Designing an antibody Fv against a Mucilaginibacter MmcQ/YjbR family DNA-binding protein

Target sequence: MDTVRQIAFSFGDVEETDHFHLRALKANKKIFTTLWQQEQRIMVKLSPTDQSLFHPYDPTIFFPVPNKWGLQGCTFVDLTKVRKDMLRDVIFLAHERAFLKKEK

Starting Fv: VH: EVQLVQSGAEVKKPGESLKISCKGSGYTFTALYMHWVRQAPGQRLEWMGSIRTRLGTPAYNQKFKDRFVFSLDTSVSTAYLQISSLKAEDTAVYYCARQHIGGKYYWGQGTTVTVSS VL: DIQMTQSPSSVSASVGDRVTITCSASQGIDKYLNWYQQKPGKAPKLLIYHADSLQSGVPSRFSGSGSGTDFTLTISSLQPEDFATYYCQYYHGYYTTFGGGTKLEIK

Structure prediction before any mutation:
Amino acid sequence: MDTVRQIAFSFGDVEETDHFHLRALKANKKIFTTLWQQEQRIMVKLSPTDQSLFHPYDPTIFFPVPNKWGLQGCTFVDLTKVRKDMLRDVIFLAHERAFLKKEK
Amino acid sequence: EVQLVQSGAEVKKPGESLKISCKGSGYTFTALYMHWVRQAPGQRLEWMGSIRTRLGTPAYNQKFKDRFVFSLDTSVSTAYLQISSLKAEDTAVYYCARQHIGGKYYWGQGTTVTVSS
Amino acid sequence: DIQMTQSPSSVSASVGDRVTITCSASQGIDKYLNWYQQKPGKAPKLLIYHADSLQSGVPSRFSGSGSGTDFTLTISSLQPEDFATYYCQYYHGYYTTFGGGTKLEIK
Repeated sequence: MDTVRQIAFSFGDVEETDHFHLRALKANKKIFTTLWQQEQRIMVKLSPTDQSLFHPYDPTIFFPVPNKWGLQGCTFVDLTKVRKDMLRDVIFLAHERAFLKKEK
Repeated sequence: EVQLVQSGAEVKKPGESLKISCKGSGYTFTALYMHWVRQAPGQRLEWMGSIRTRLGTPAYNQKFKDRFVFSLDTSVSTAYLQISSLKAEDTAVYYCARQHIGGKYYWGQGTTVTVSS
Repeated sequence: DIQMTQSPSSVSASVGDRVTITCSASQGIDKYLNWYQQKPGKAPKLLIYHADSLQSGVPSRFSGSGSGTDFTLTISSLQPEDFATYYCQYYHGYYTTFGGGTKLEIK
């Protein structure tokens, strides 16, 4: 989890907060990542387009949340398997999305 | 597979301007950044800067801040490099390189620019 | 800014030889390093990404290793088509930079 925090805080304007039973990372008043310590994974809020970049690379590493949020782009990342550069890429996209205008 | 096609070779005189295009082909234009790289004859690859393809935000190598402008036209999946006040030392091959997730880069074929009196 | 120092600047070798090319970073760069092959008049071709991952379609005689500051590209048995210039590349977000290159010549 420290690597996730280091990466996210390096992008700036990030705070850590509580979200139900989880810790979460927030930017521009929006949660973009939740930390799933026991499962050794994170959830990142991506667009469906960005989710489609990661899932095909390795569906055991990048996979949709198994509900409505997953259909909207929320994606689990397995921290035990993910490469550091891809972890940085996925967190970057989630962080950036917190600052993007709502799409029509 | 994603391909980048650059505009053709240019022969220019000092003081003129040019604009190189770099058009992406493929179904998804989801690069993180488009980079511009210069290679003078017999020299190393030299990073000029990049532009965030989703936002259009450029970042320039300090050496290239003054006469070099990056831009995008997302409606045609094209990035541009504009060079003003051309000098003989601008003679080089100019590459666009699209940065994808996972550290992978896709390169255009290069645009040869010759600046001579 | 990070400097990438590549050595040797040139090497002469014969078909079948094992060749090792090195790249050193001025600071720790984790595994954010790629290797390219470039032939005259052509764009660089990606060989190795993320220090040690082989790009699709690249022969298995090419391999990469290293992390932190010191990185190696190895060609286990040179083929005639391998005579080219080789570059390392550091990447980090919007920024990238290249080593000075290593020219691999036929002996």

Binder residues carry H: (heavy chain) or L: (light chain), target residues have no prefix, and numbering is sequential along each chain rather than by an antibody scheme. All structures here were modeled, so every effect on binding is a prediction, not a measurement.

The site was mostly helical, with nonpolar L53, F54, M86, F92 and L93 among charged residues. Initially, H:I101 in CDR-H3 lay against L53, F54, M86 and D89, while the H:G102 backbone hydrogen-bonded to R83 and D89. H:L32 in CDR-H1 covered F92 and L93, and CDR-H2 arginines paired with D50 and E96. The light chain met R83, K84, D85 and R88.

Design 1. With L:Y49L + L:Y91Q, predicted affinity fell sharply from the start. Framework residue L:Y49 had rested against R83, and L:Y91 in CDR-L3 had hydrogen-bonded to D85. No reliable pose emerged, so the loss of either tyrosine could have been responsible.

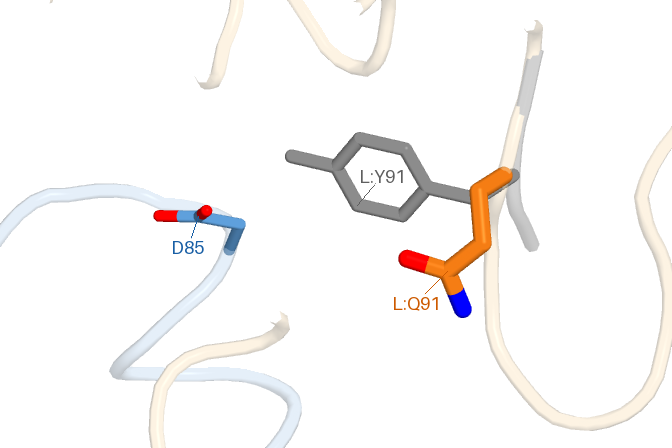
L:Y91Q near D85, with the variant laid onto the earlier pose; in close-ups, old side chains are gray, new ones orange and target residues blue. Each close-up shows one of several predicted models, with close polar atoms joined by dashes; a bond that most other predictions lack is treated as absent in the text.

Design 2. H:H100F + H:Y105F outperformed the start in silico and became the best design so far. In CDR-H3, H:H100 had only grazed L53, whereas phenylalanine packed against it, plausibly a better match for leucine. Position H:105 made no lasting contact either way. H:R54 gained contact with L100, while the L:D30–K84 salt bridge and L:H50–D85 contact disappeared.

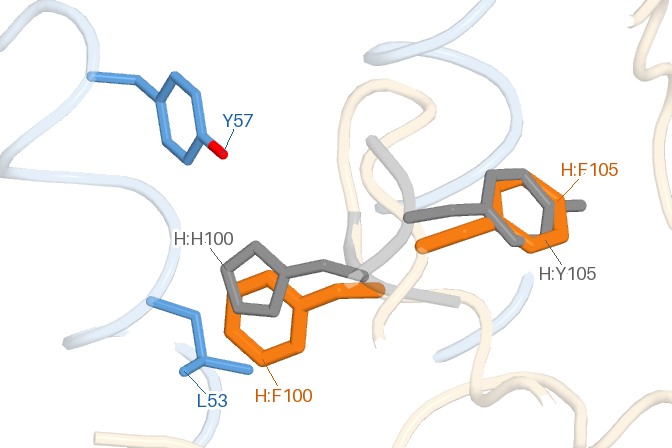
H:H100F + H:Y105F, shown with L53 and Y57.

Design 3. Predicted affinity rose again with H:Y33F + H:F105Y, and both were carried forward. The CDR-H1 ring at H:33 lay against F92 with or without its hydroxyl, and the restored H:Y105 stayed off the target. A less polar ring may suit F92, but the unchanged contacts did not explain the gain.

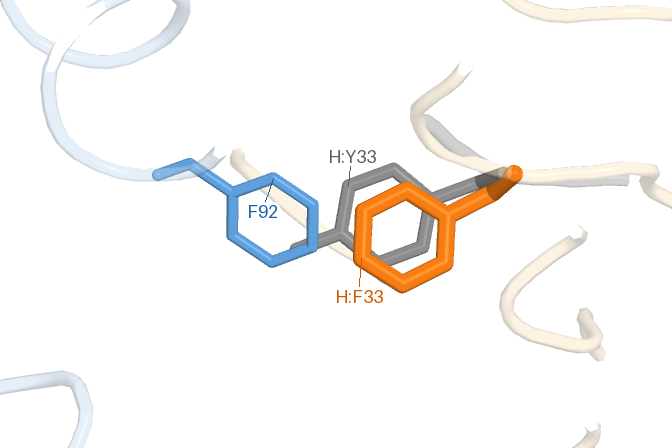
H:Y33F beside F92.

Design 4. H:L55Y + H:I101L underperformed design 3 in silico by a wide margin and gave no dependable pose. H:L55 in CDR-H2 had lain across E96, F99 and L100, and H:I101 against L53, F54, M86 and D89. Leucine branches differently from isoleucine, which might matter in so enclosed a spot, but the added bulk at H:55 was also suspect.

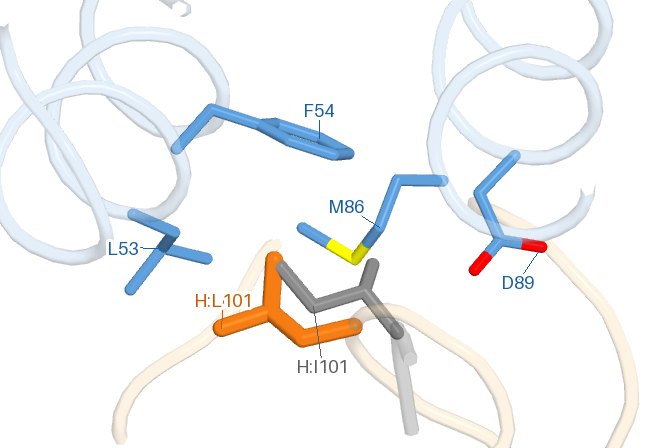
H:I101L among L53, F54, M86 and D89.

Design 5. For H:L55Y + L:Y32A, predicted affinity fell below that of design 3. H:Y55 kept contact with E96 and hydrogen-bonded to its backbone, but left F99 and L100. Alanine in CDR-L1 gave up the tyrosine's contact with D85, and H:R54 lost D50. New L:H50–R83 hydrogen bonding and L:Y91–D85 packing apparently did not compensate. This milder decline with the same H:L55Y hinted that H:I101L had hurt design 4.

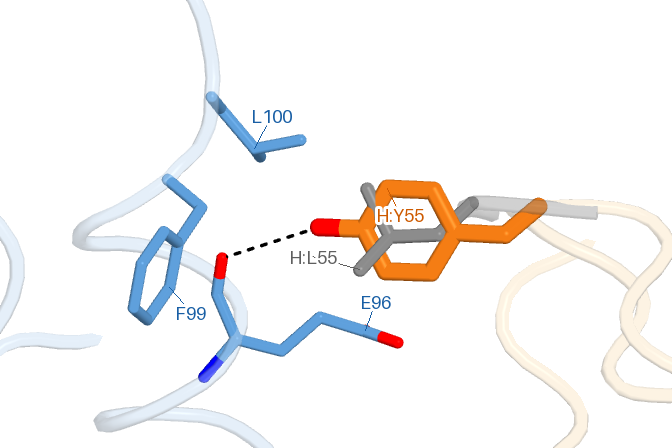
H:L55Y with E96, F99 and L100.

Design 6. H:L32I + H:R54G brought a steep fall in predicted affinity. Isoleucine touched L53 instead of F92 and L93, and H:F100 lost L53. Glycine at H:54 surrendered the D50 salt bridge and the packing on E96 and L100. Nonpolar contact and charge pairing went together, so their costs could not be separated.

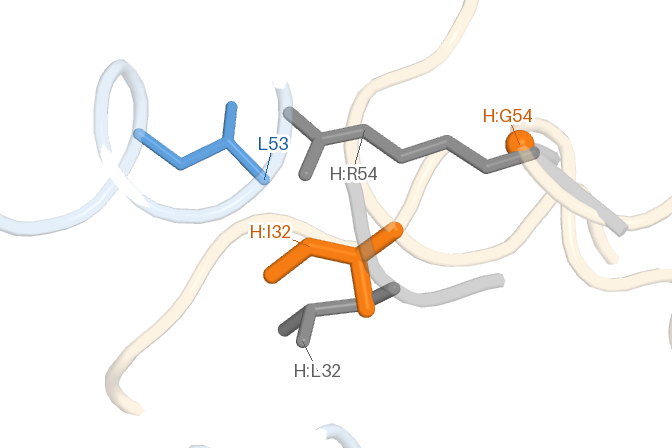
H:L32I + H:R54G near L53, with the old binder laid onto the new pose.

Design 7. H:F29A + H:R52L underperformed heavily in silico, and the complex could not be modeled with confidence. H:R52 had both leaned on F92 and formed a salt bridge with E96, a pairing leucine cannot make. H:F29 had no stable target contact, though it may have supported CDR-H1 from within.

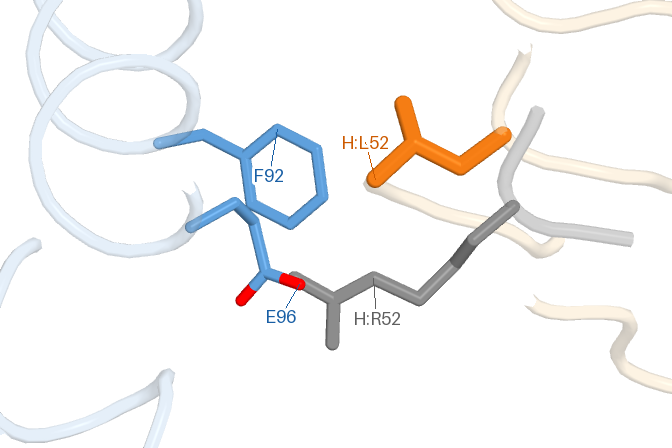
H:R52L beside F92 and E96.

Design 8. Predicted affinity fell far with H:R54I + H:I101T. H:I54 still touched E96 and L100 but had no charge for D50. The smaller, polar H:T101 kept F54, M86 and D89 but lost L53. It also hydrogen-bonded to D89 while the H:G102 backbone ceased to, so its new bond looked more like an exchange than a gain.

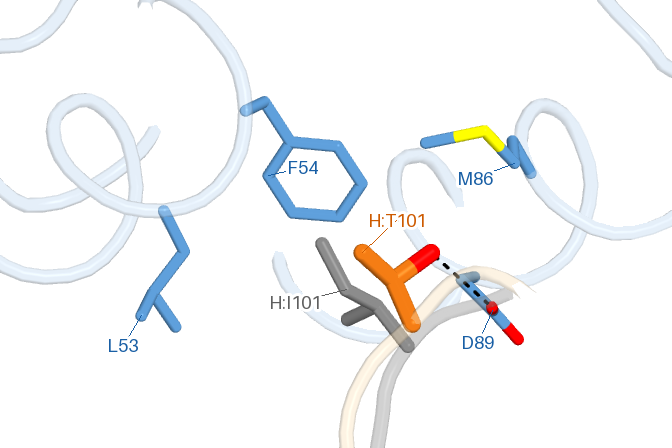
H:I101T among L53, F54, M86 and D89.

Design 9. H:L32Y + H:L55F greatly underperformed design 3 in silico. Rings replaced the leucines that had covered F92 and L93 and the E96, F99 and L100 patch. Crowding was possible, but without a trustworthy pose it could not be checked.

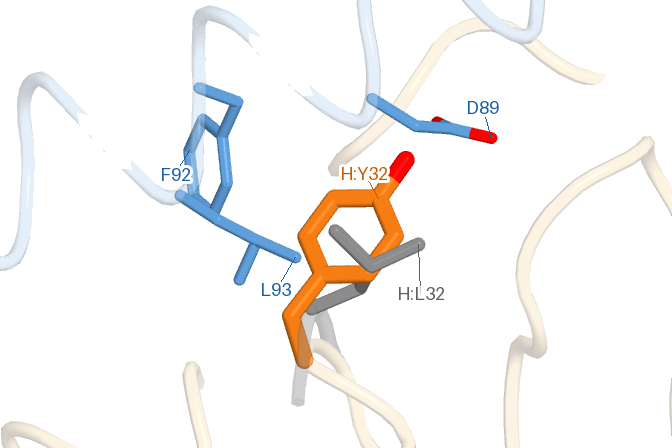
H:L32Y near D89, F92 and L93, with the variant laid onto the earlier pose.

Design 10. L:Y32G + L:H50Y outperformed design 3 in silico and became the best design so far. Glycine withdrew from D85, but L:Y50 in CDR-L2 covered both R83 and D85, where histidine had reached only R83. L:Y91 added packing on D85, and L:H92 gained a hydrogen bond to R88. Removing one ring may have made room for another, although neither mutation was tested alone.

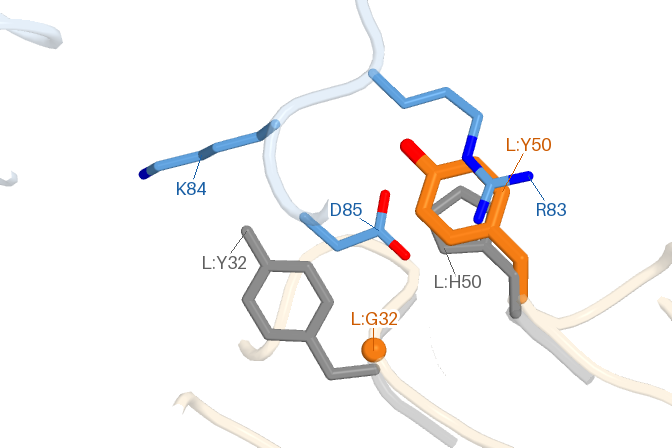
L:Y32G + L:H50Y with R83, K84 and D85.

Design 11. Against design 10, predicted affinity fell sharply with H:L32H + L:Y50W. Tryptophan retained R83 and D85, but the more polar H:H32 held only L93. The pose shifted: H:R52 also left F92, H:R54 traded D50 and L100 for an E96 salt bridge and F99, and H:T28 hydrogen-bonded to D50. Either new side chain could have caused the movement.

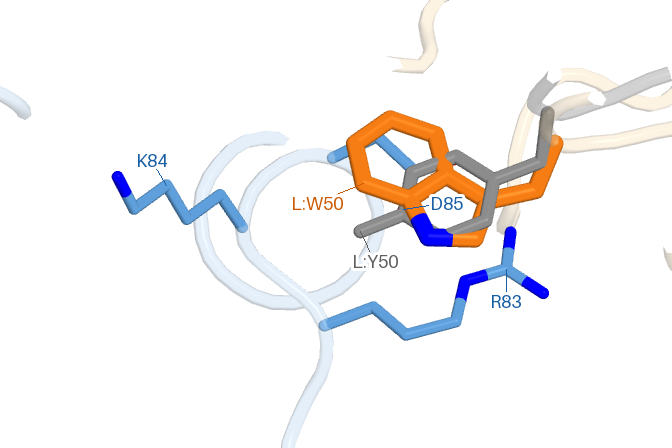
L:Y50W with R83, K84 and D85.

Design 12. H:L32F + H:L55N underperformed markedly in silico. H:F32 kept F92 and L93 and even reached D89, but polar H:N55 lost hold of E96, F99 and L100. H:R54 again swung from D50 and L100 toward E96 and F99. Extra contact at H:32 evidently did not offset the changes around CDR-H2.

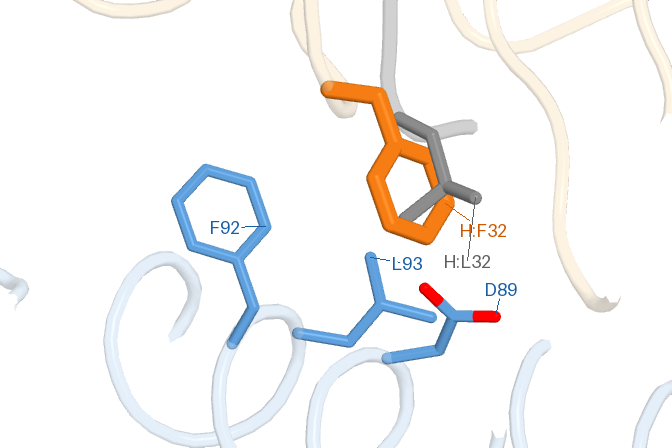
H:L32F against D89, F92 and L93.

Design 13. H:Y27T + H:F100I left predicted affinity essentially unchanged, and design 10 was retained. H:Y27 in CDR-H1 had merely brushed T49, and H:F100 had packed against L53; neither replacement held the target. Both contacts therefore seemed dispensable here, which cautioned against crediting design 2's gain to the L53 contact alone.

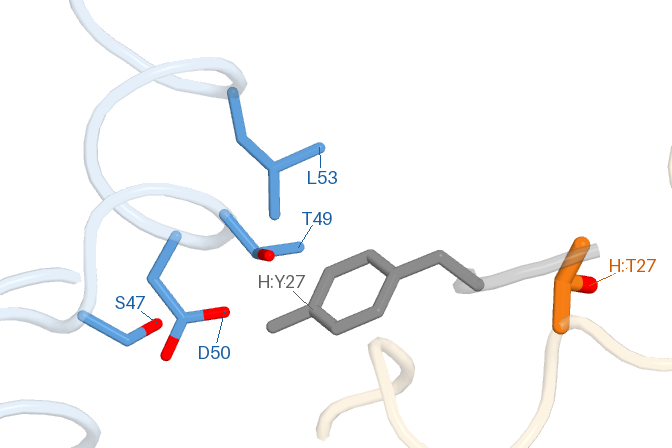
H:Y27T near S47, T49, D50 and L53.

Design 14. A large fall in predicted affinity followed H:L32V + H:L55G. Neither smaller residue maintained contact with the target, suggesting that the leucines had supplied needed reach. H:R54 also lost L100, and L:Y91 stopped packing against D85.

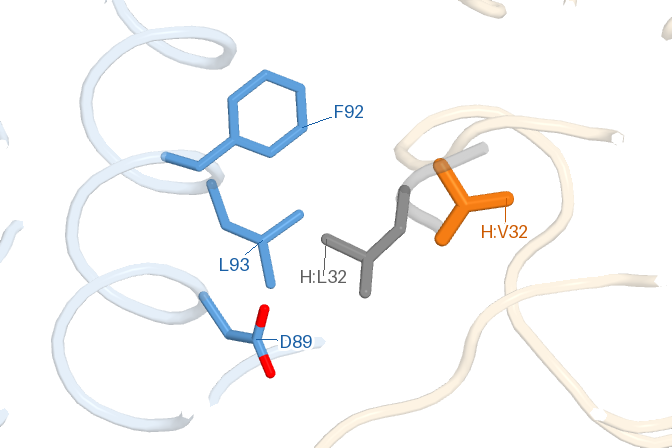
H:L32V near D89, F92 and L93.

Design 15. H:L32D + H:F33W underperformed design 10 severely in silico. Aspartate, a poor partner for nonpolar F92 and L93, engaged neither, while H:W33 remained on F92. H:I101 picked up Y57, but H:R52 lost F92 and H:R54 lost E96 and L100, so the disturbance extended into CDR-H2.

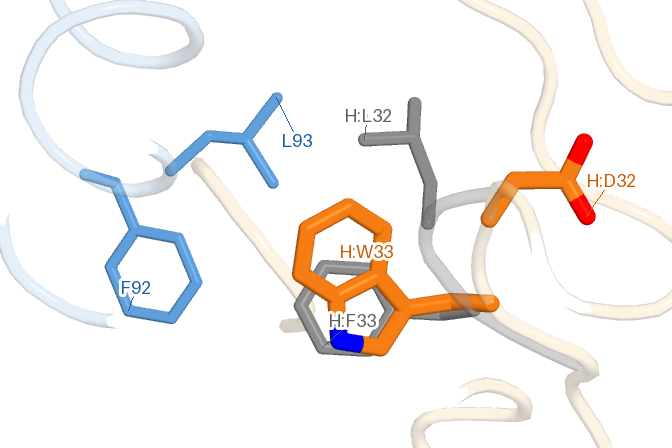
H:L32D + H:F33W near F92 and L93, with the old binder laid onto the new pose.

Design 16. With H:R54L + L:D30K, predicted affinity fell steeply. H:L54 lay against E96, R97 and L100 but could not pair with D50. In CDR-L1, L:D30 had regained its K84 salt bridge in the best design so far; lysine put a like charge there instead, probably a repulsive one. Nearby packing also shifted, with H:L55 losing L100 and H:F100 losing L53.

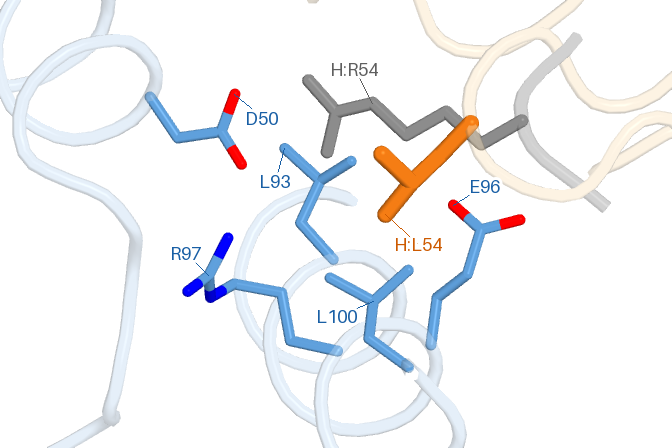
H:R54L with D50, L93, E96, R97 and L100.

Design 17. H:L32I + H:F33P substantially underperformed in silico. Isoleucine touched L93 but, as in design 6, missed F92. Proline still met F92, though its constrained backbone may have reshaped CDR-H1. The H:R52–E96 and L:D30–K84 salt bridges and the H:F100–L53 contact all vanished.

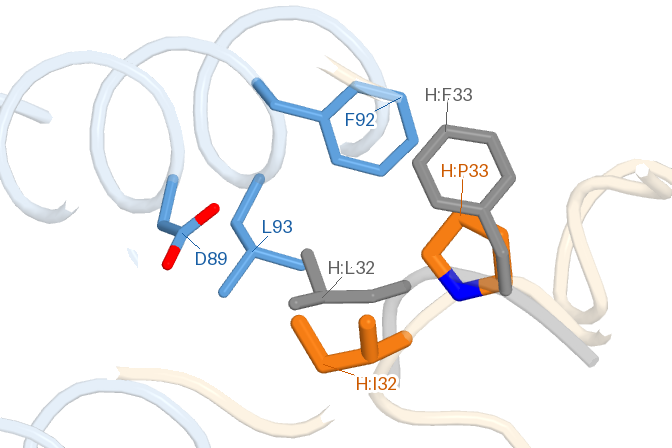
H:L32I + H:F33P near D89, F92 and L93.

Design 18. Predicted affinity fell a long way with H:R52W + H:F100L. Tryptophan spread over F92, L93 and E96 but made no salt bridge, and it seemed to displace its neighbors: H:L32 lost F92, while H:R54 and H:L55 lost E96. H:L100 let go of L53, but design 13 had tolerated that loss, making H:R52W the likelier cause.

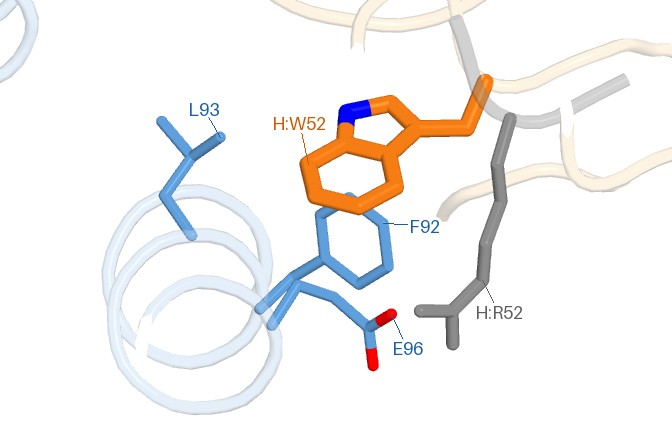
H:R52W against F92, L93 and E96.

Design 10 was the best overall, far outperforming the start in silico. It carried H:Y33F + H:H100F + L:Y32G + L:H50Y.

Final Fv: VH: EVQLVQSGAEVKKPGESLKISCKGSGYTFTALFMHWVRQAPGQRLEWMGSIRTRLGTPAYNQKFKDRFVFSLDTSVSTAYLQISSLKAEDTAVYYCARQFIGGKYYWGQGTTVTVSS VL: DIQMTQSPSSVSASVGDRVTITCSASQGIDKGLNWYQQKPGKAPKLLIYYADSLQSGVPSRFSGSGSGTDFTLTISSLQPEDFATYYCQYYHGYYTTFGGGTKLEIK

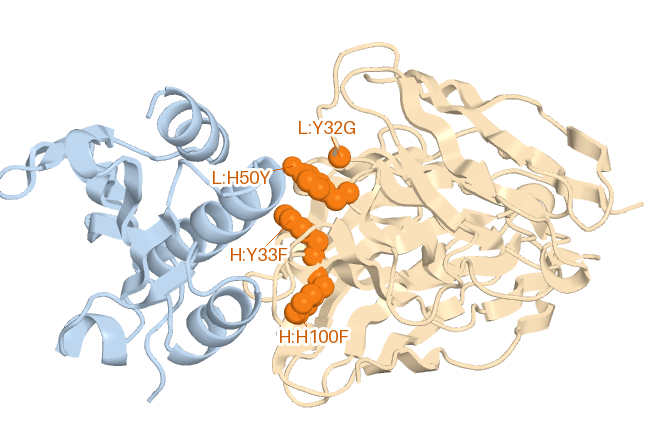
The final complex, with the target pale blue, the binder pale orange and side chains that differ from the start as orange spheres.

The predictions favored nonpolar side chains of particular shapes on the target's helices: leucine at H:32 and phenylalanine at H:33 around F92 and L93, leucine at H:55 across E96, F99 and L100, and isoleucine at H:101 against L53, F54 and D89. Phenylalanine at H:100 met L53 but appeared replaceable.

Around these, they favored complementary charges, with H:R52 facing E96, H:R54 facing D50 and L:D30 facing K84. The H:G102 backbone bonded to R83 and D89, L:Y91 to D85 and L:H92 to R88. Tyrosine at L:50, alongside glycine at L:32, suited R83 and D85.

The changes to avoid, by these predictions, were resizing or adding polarity to either leucine, altering H:I101, removing either CDR-H2 arginine, placing a positive charge beside K84, and replacing L:Y49 and L:Y91 together. Because mutations came in pairs, each single-position preference remained an inference.